# Shaping a minibinder against a Bacteroidota glycosyltransferase

An arginine stands in the loop just before the last helix of the target, a glycosyltransferase from Bacteroidota. The site around it mixes nonpolar helix faces with loops that expose backbone groups.

Target sequence, possibly one domain of the protein: MILVLLGTFVTDFKRPLVEIERLCEEGIITEEVIVQSGYTVFNEARHLTLRAFISPVEMAELHRRARVVITHAGAGSVTNAIKAEKKVIAIPRLAKYGEHVDDHQLEILHELAALNYILPWHDHVPLEEVLTKLDNFEPRSFIPGRSNMINYLINYVDSL

Starting minibinder: SEEEKEEKAEKLEEEYEKAKSILEDELDKVAKENPDDEDTKHRKLSLKIELYILEEYYEEKAMAIKQ

Co-folded model of the target and the binder:
């Protein structure tokens, strides 16, 4: 199973789905494809299972089932997939396509790719090229960061 | 009430800035280390990732308070 994470950002991000659907139509991708679509609408999907929002419990199960995770380059989504010990293909939301307000996901992509944590799916690169690199991709094990600062913020926000 | 929402947003921003400042201080310390050291590179990336996660979480919660 391929797990695709577009995140829950309010802007449209169908650009990766166009390529994934094409490879499904061409018979290059023949396995189940489950998409966390968030606010992205993709009515052309005939081979993809789109789920707007996925509970944390079900998301953990989907990560366990996944052979590979294709995700927007949000730090949270990428980190969760790496912690689940999955090979990660990351595609950044880009401001020029109206997918994000800025290009900070491109910065995240470059940092993670430079240290061999993820396989980057750069703009204008056909998905089949990225997939050919997947079998030989030997990702570095993620060193767990201390989330103490994030835990403090979560505890505060949950108390509101 | 709009007053309660504004007060919550201000408190959230205050805690976010405190957490951000701590992580930025740690990143500044790592930036003074040998940039060619592999352990230093990975610790630097780990701190940057925590900053990105913190920012993503703050933006999400700030938006939720406004609704």
């Amino acid at each position: 199973m391929i797990l695709v994470l577009l995140g829950t950002f309010v802007t449209d991000f169908k650009r990766p789905l166009v390529e994934i659907e094409r490879l499904c139509e061409e018979g290059i991708i023949t396995e189940e494809v489950i998409v966390q679509s968030g606010y992205t609408v993709f009515n052309e999907a005939r081979h993809l299972t789109l789920r707007a929002f996925i509970s944390p419990v079900e998301m953990a199960e989907l990560h366990r089932r996944a052979r590979v995770v294709i995700t927007h380059a949000g730090a949270g989504s990428v980190t969760n997939a790496i912690k689940a010990e999955k090979k990660v293909i990351a595609i950044p939301r880009l401001a020029k396509y109206g997918e994000h307000v800025d290009d900070h996901q491109l910065e995240i992509l470059h940092e993670l790719a430079a240290l061999n944590y993820i396989l980057p799916w750069h703009d204008h690169v056909p998905l089949e090229e990225v997939l050919t690199k997947l079998d030989n991709f030997e990702p570095r094990s993620f060193i767990p960061g201390r989330s103490n600062m994030i835990n403090y913020l979560i505890n505060y926000v949950d108390s509101l | 009430s709009e007053e309660e929402k504004e007060e919550k947003a201000e408190k959230l921003e205050e805690e976010y800035e405190k957490a951000k400042s701590i992580l930025e201080d740690e990143l500044d310390k790592v930036a003074k280390e040998n940039p060619d050291d592999e352990d230093t590179k990975h610790r630097k990336l780990s701190l940057k990732i925590e900053l990105y996660i913190l920012e993503e979480y703050y933006e999400e919660k700030a938006m939720a308070i406004k609704q």

All structures and binding effects here are computed predictions; none is measured in a laboratory. Each trial mutates the template, the best design so far, and mutations carry forward only when a variant replaces it. Residues numbered above 67 belong to the target, and lower numbers are the binder's unless marked otherwise.

## Helix 2 and the target's loops

Problem: How do E50D, Y52F and K61R alter the interaction?

Solution: It is predicted to stay about the same. On binder helix 2, the shorter Asp50 hydrogen-bonds to Ser147 instead of the Arg146 backbone. Phe52 lacks the hydroxyl that bonds Glu107, while Arg61 gains a salt bridge to Asp158. These exchanges may balance.

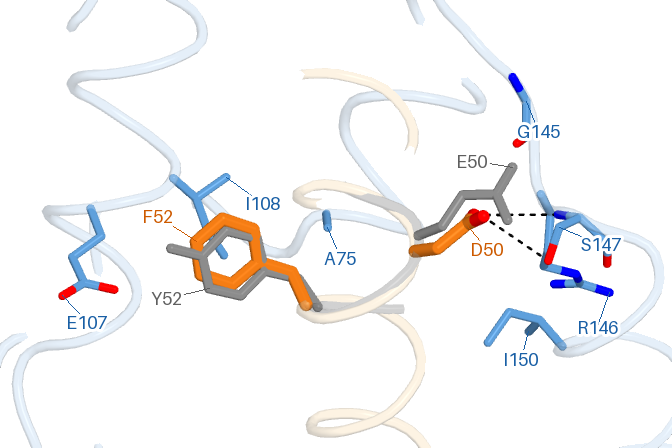
E50D and Y52F near Glu107, Arg146 and Ser147, with old side chains gray, new ones orange and target residues blue. Here and below, any dashes link polar atoms that lie close in one sampled model; the description keeps to bonds found in a majority of the models.

Problem: Would the I53M, M63I variant be preferred over the template?

Solution: No, neither is predicted to bind better. Met53 keeps Ala75 and trades Ile150 for Gly76 and Thr79, apparently an even exchange. Position 63 has no lasting target contact either way.

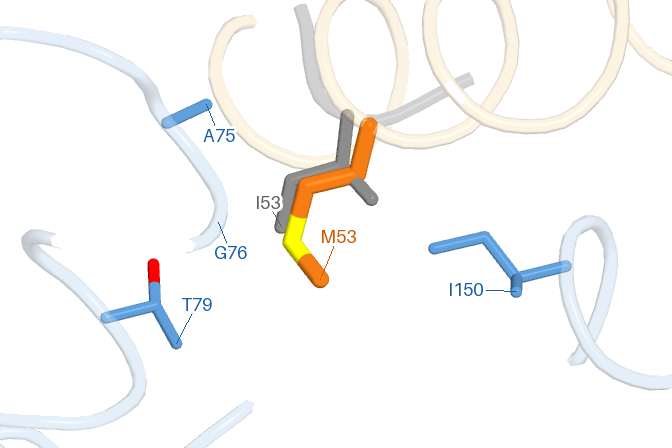
I53M among Ala75, Gly76, Thr79 and Ile150.

Problem: Are K8T and E59L together affinity-enhancing or affinity-reducing?

Solution: They are expected to be enhancing, and this variant becomes the template. Leu59 rests against His100 and Val101, where glutamate has no steady hold, and Thr8 on helix 1 firms up contact with Leu160. Both surfaces plausibly favor less polar partners.

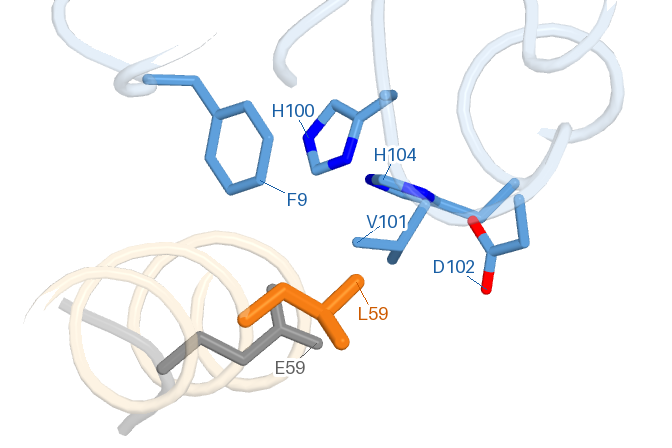
E59L beside His100 and Val101.

Problem: Would K11S, L23M and E50K raise or lower binding?

Solution: Lower it sharply, by prediction. Ser11 gains a hydrogen bond to Tyr156 and position 23 still meets Met149, but Lys50 loses glutamate's hydrogen bonds to Ser147. A positive charge near Arg146 is the likely problem.

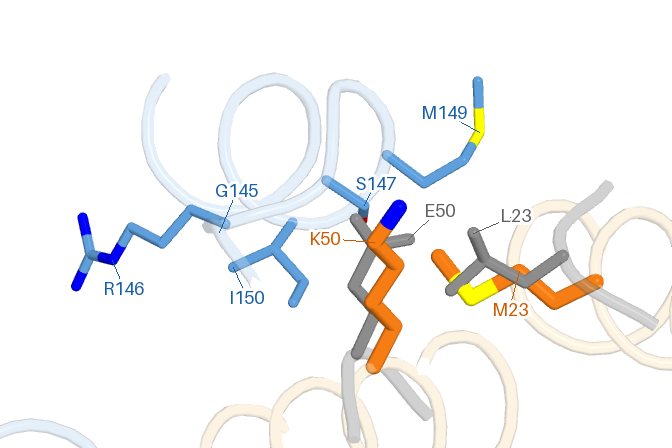
E50K and L23M near Arg146, Ser147 and Met149.

Problem: Do I49R, Y52F and K61R leave binding unchanged?

Solution: No, predicted binding falls steeply. The complex cannot be modelled reliably, so its contacts are unknown. Since Y52F and K61R appear in an earlier neutral trial, suspicion falls on putting a long, charged arginine where Ile49 fits against Thr79 and Ile143.

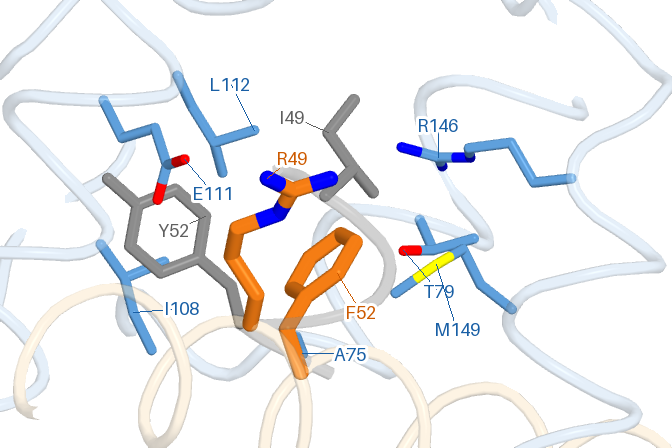
Y52F and I49R with Thr79, Ile108 and Leu112.

Problem: How do E15A, Y52F and L59M alter the interaction?

Solution: The modelled interaction is greatly diminished. Ala15 cannot keep glutamate's hydrogen bond to Tyr152, and Met59 leaves His100 and Val101, only grazing target Phe9. Either loss could outweigh Phe52's added contact with His104.

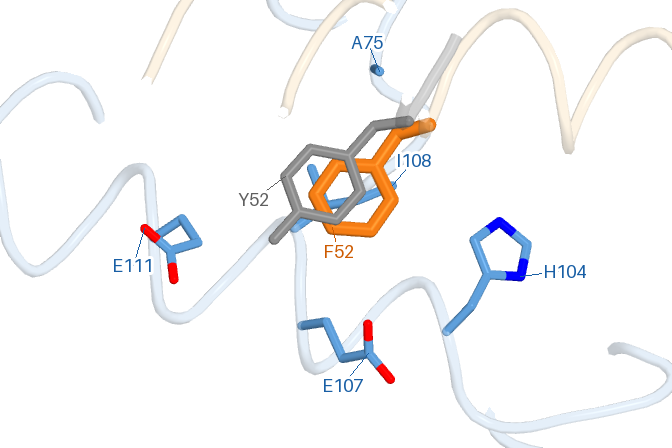
Y52F beside His104, Glu107 and Ile108.

Problem: Would the Y52Q, I53M, L54M variant be preferred over the template?

Solution: Yes, it is predicted to bind better and becomes the template. Where Tyr52 lies against Glu107 and Ile108, Gln52 hydrogen-bonds to the backbone of Ala73 and Ala75; its amide, both donor and acceptor, seems well suited there. Met53 stays on Ala75 and Gly76, and Met54 trades Leu153 for Met149. Glu26 and Glu50 also gain salt bridges to Arg146, so no single mutation can take the credit.

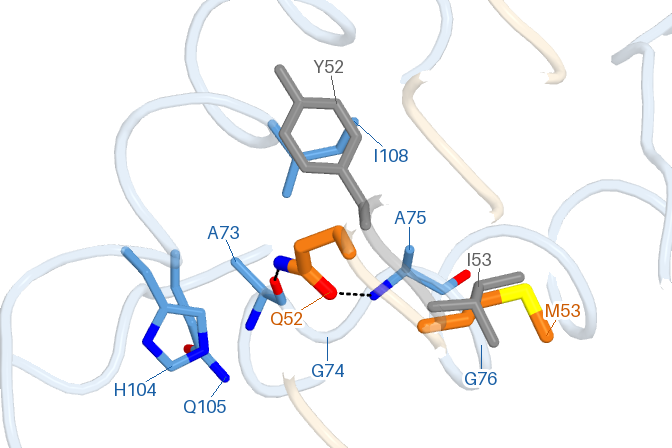
Y52Q and I53M near Ala73, Gly74, Ala75 and His104.

Problem: Are I22Y and E56G affinity-enhancing or affinity-reducing?

Solution: They are expected to be strongly reducing. Tyr22 keeps the Met149 contact, but Gly56 gives up hydrogen bonds to His100, His104 and Gln105. Glycine may also loosen helix 2.

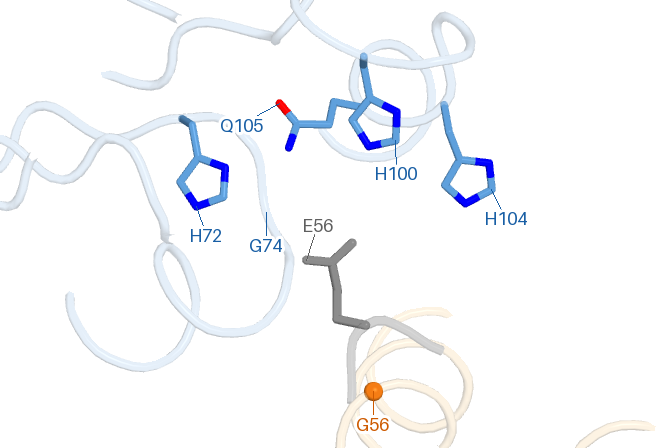
E56G facing His100, His104 and Gln105.

## The target's last helix and its surroundings

Problem: Would L47N, Y57W and E60D raise or lower binding?

Solution: Predicted binding is much lower. Trp57 keeps tyrosine's partners Leu153, Ile154 and Val157, but Asn47 lets go of Arg146. Asp60 loses the hydrogen bond to target Thr8, probably for lack of reach.

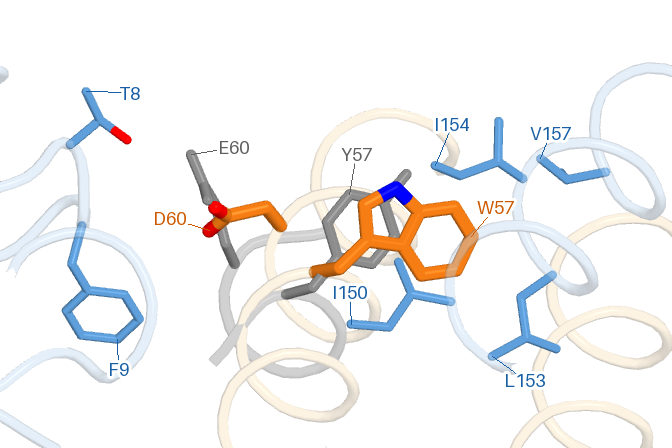
Y57W and E60D near target Thr8, Phe9, Leu153 and Val157.

Problem: Do E15V and M53L leave binding unchanged?

Solution: No, computed binding drops sharply. Val15 touches Tyr152 but cannot hydrogen-bond to it, and Leu53 keeps Ala75 while losing Gly76 and Ile150. The salt bridges to Arg146 also disappear, so several losses may contribute.

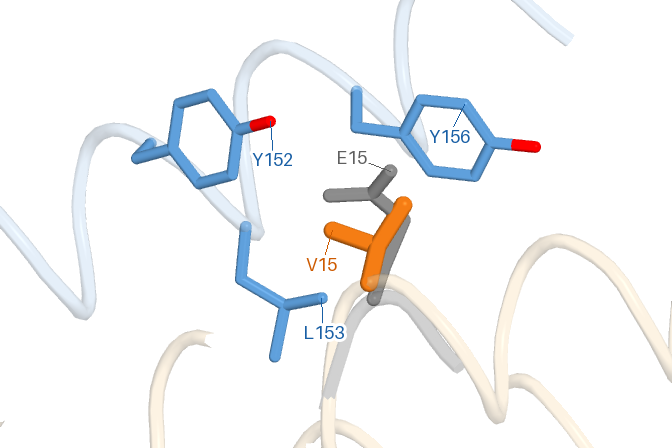
E15V beside Tyr152 and Tyr156.

Problem: How do Y57I and Q67A alter the interaction?

Solution: It is predicted to be diminished. Ile57 trades Leu153 for Ile150, Ala67 loses a faint contact with target Val10, and the Arg146 salt bridges break. An aromatic ring at 57 may cover this helix better.

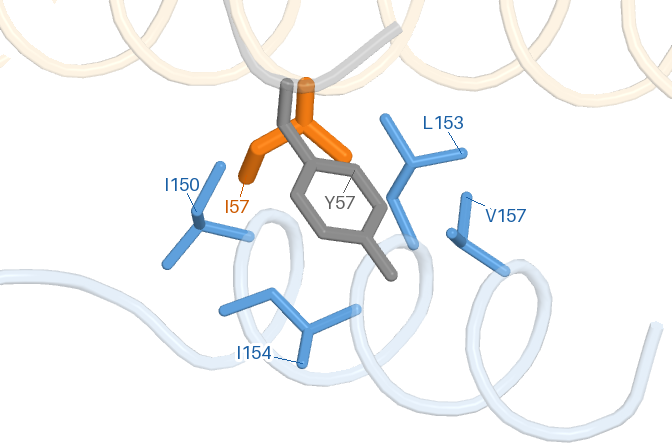
Y57I against Ile150, Leu153, Ile154 and Val157.

Problem: Would the E15F, E50Y, K61L variant be preferred over the template?

Solution: No, the template is predicted to bind far better. Glu50 pairs with Arg146 and bonds the backbone of Asn148, Met149 and Ile150, at a helix start where free NH groups suit a carboxylate. Tyr50 bonds the Gly145 backbone instead, and Phe15 loses the Tyr152 bond. Leu61's firmer contact with Val157 apparently cannot compensate.

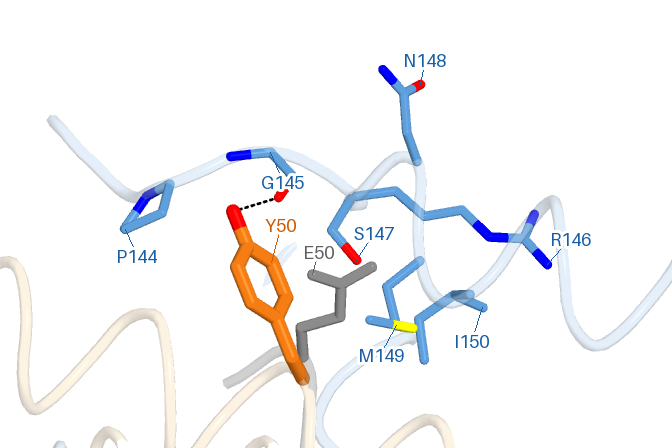
E50Y along the stretch from Pro144 to Ile150.

Problem: Are A19L and A62S affinity-enhancing or affinity-reducing?

Solution: They are expected to be enhancing, and both enter the template. Ala19 touches Met149, whereas the larger Leu19 reaches Tyr152 and Leu153; Lys11 also settles against Tyr156 and Leu160. Position 62 stays clear of the target, so leucine's nonpolar packing is the likelier cause, though it is not tested alone.

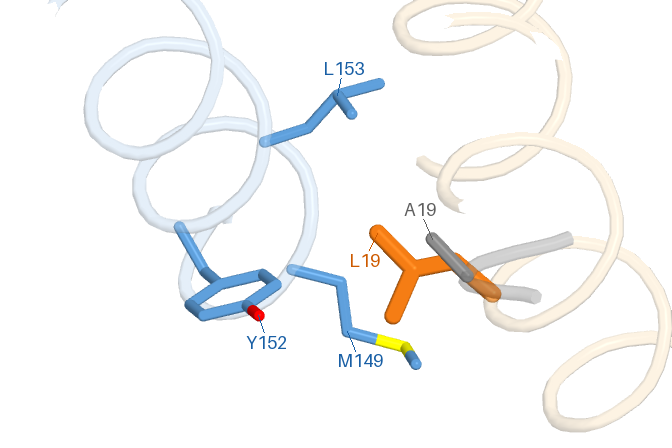
A19L near Met149, Tyr152 and Leu153.

## The histidine and tyrosine patches

Problem: Would Y16R and E56V raise or lower binding?

Solution: Lower it greatly, by prediction, and no dependable bound structure emerges. In the template, Tyr16 lies on Leu153 and Glu56 bonds His104 and Gln105. Valine cannot make those bonds, and arginine may suit the nonpolar Leu153 poorly.

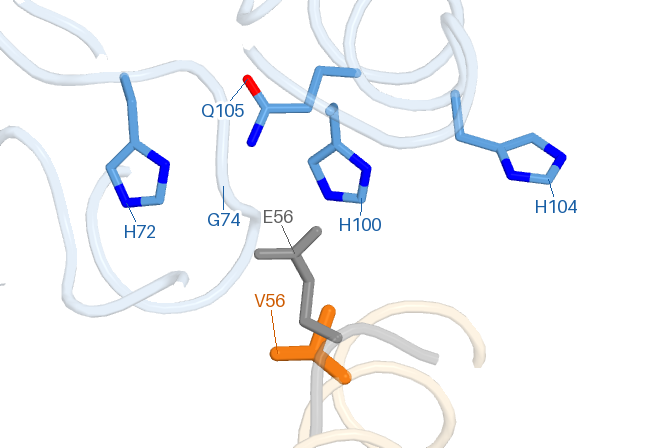
E56V with His100, His104 and Gln105.

Problem: Do E15W and I49V leave binding unchanged?

Solution: No, predicted binding goes far down. Trp15 keeps Tyr156 but loses Leu153 and the Tyr152 hydrogen bond. Val49 loses Ile143 and only brushes Thr79, suggesting it is too small for the space.

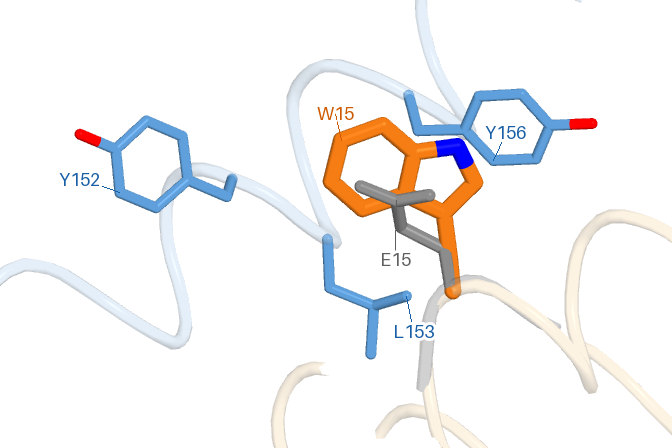
E15W beside Tyr152, Leu153 and Tyr156.

Problem: How do L59E and E60Q alter the interaction?

Solution: The computed interaction is diminished. Restoring Glu59 removes the packing against His100 and Val101, consistent with a preference for leucine there. Gln60 also loses the hydrogen bond to target Thr8, so the effects cannot be separated.

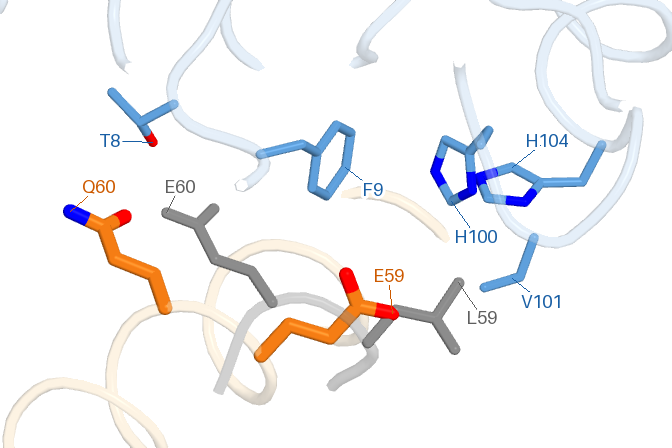
L59E and E60Q near target Thr8, Phe9, His100 and Val101.

## Around Met149 and Ile150

Problem: Would the I22M, E50Y variant be preferred over the template?

Solution: No, predicted binding strongly favors the template. Met22 preserves the Met149 contact, while Tyr50 again exchanges the Arg146 salt bridge and helix-capping bonds for a bond to the Gly145 backbone. The missing carboxylate is the probable cause.

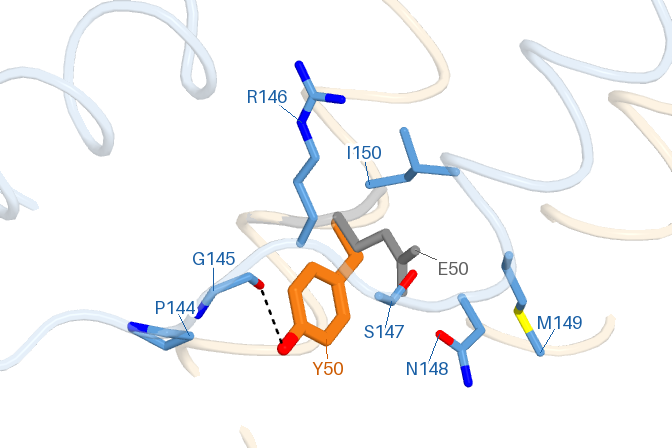
E50Y near Gly145, Arg146, Asn148 and Met149.

Problem: Are L19P and M54Y affinity-enhancing or affinity-reducing?

Solution: They are expected to be strongly reducing. Pro19 loses Tyr152 and Leu153, and Lys11 and Glu15 shed contacts too, as might follow if proline distorts helix 1. The bulkier Tyr54 trades Met149 for Leu153 and may add to the cost.

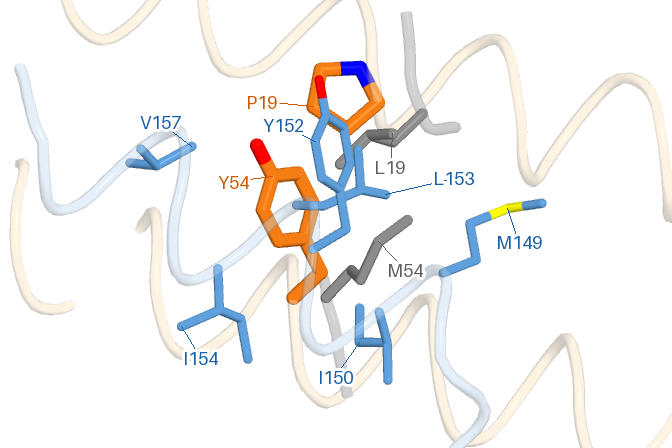
M54Y and L19P near Met149, Ile150, Tyr152 and Leu153.

## The whole interface

The best design carries K8T, A19L, Y52Q, I53M, M54 in place of leucine (L54M), E59L and A62S. It is predicted to bind far better than the start, with a confidently modelled interface.

Final sequence: SEEEKEETAEKLEEEYEKLKSILEDELDKVAKENPDDEDTKHRKLSLKIELQMMEEYYLEKSMAIKQ

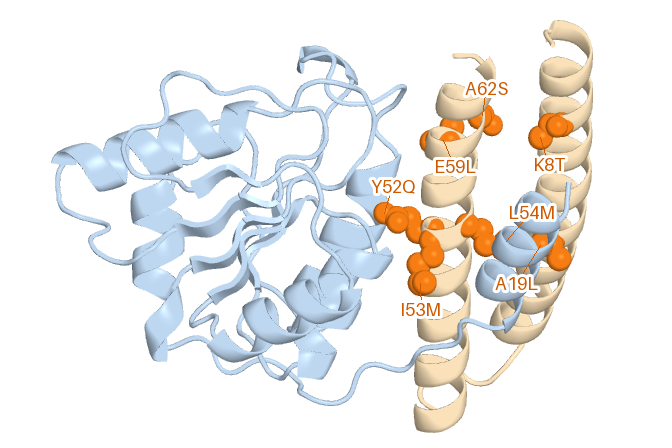
The final complex, with the target pale blue, the binder pale orange and side chains that differ from the start as orange spheres.

Because mutations come in groups, preferences at single positions are inferences. The predictions favor an acid at binder position 50, facing Arg146 and the start of the target's last helix, and glutamine at 52 for the Ala73 and Ala75 backbone. They favor glutamates at 15 for Tyr152, at 56 for His104 and Gln105, and at 60 for target Thr8.

Around these polar anchors, they favor well-fitted hydrophobic side chains: Leu19, Met54 and Tyr57 along the last helix, Ile49 against Thr79 and Ile143, methionine or isoleucine at 53 on Ala75, and Leu59 on His100 and Val101. They disfavor positive charge at 49 or 50, shrinking Ile49, trading the anchoring glutamates for nonpolar or aromatic residues, and placing glycine or proline within the contacting helices.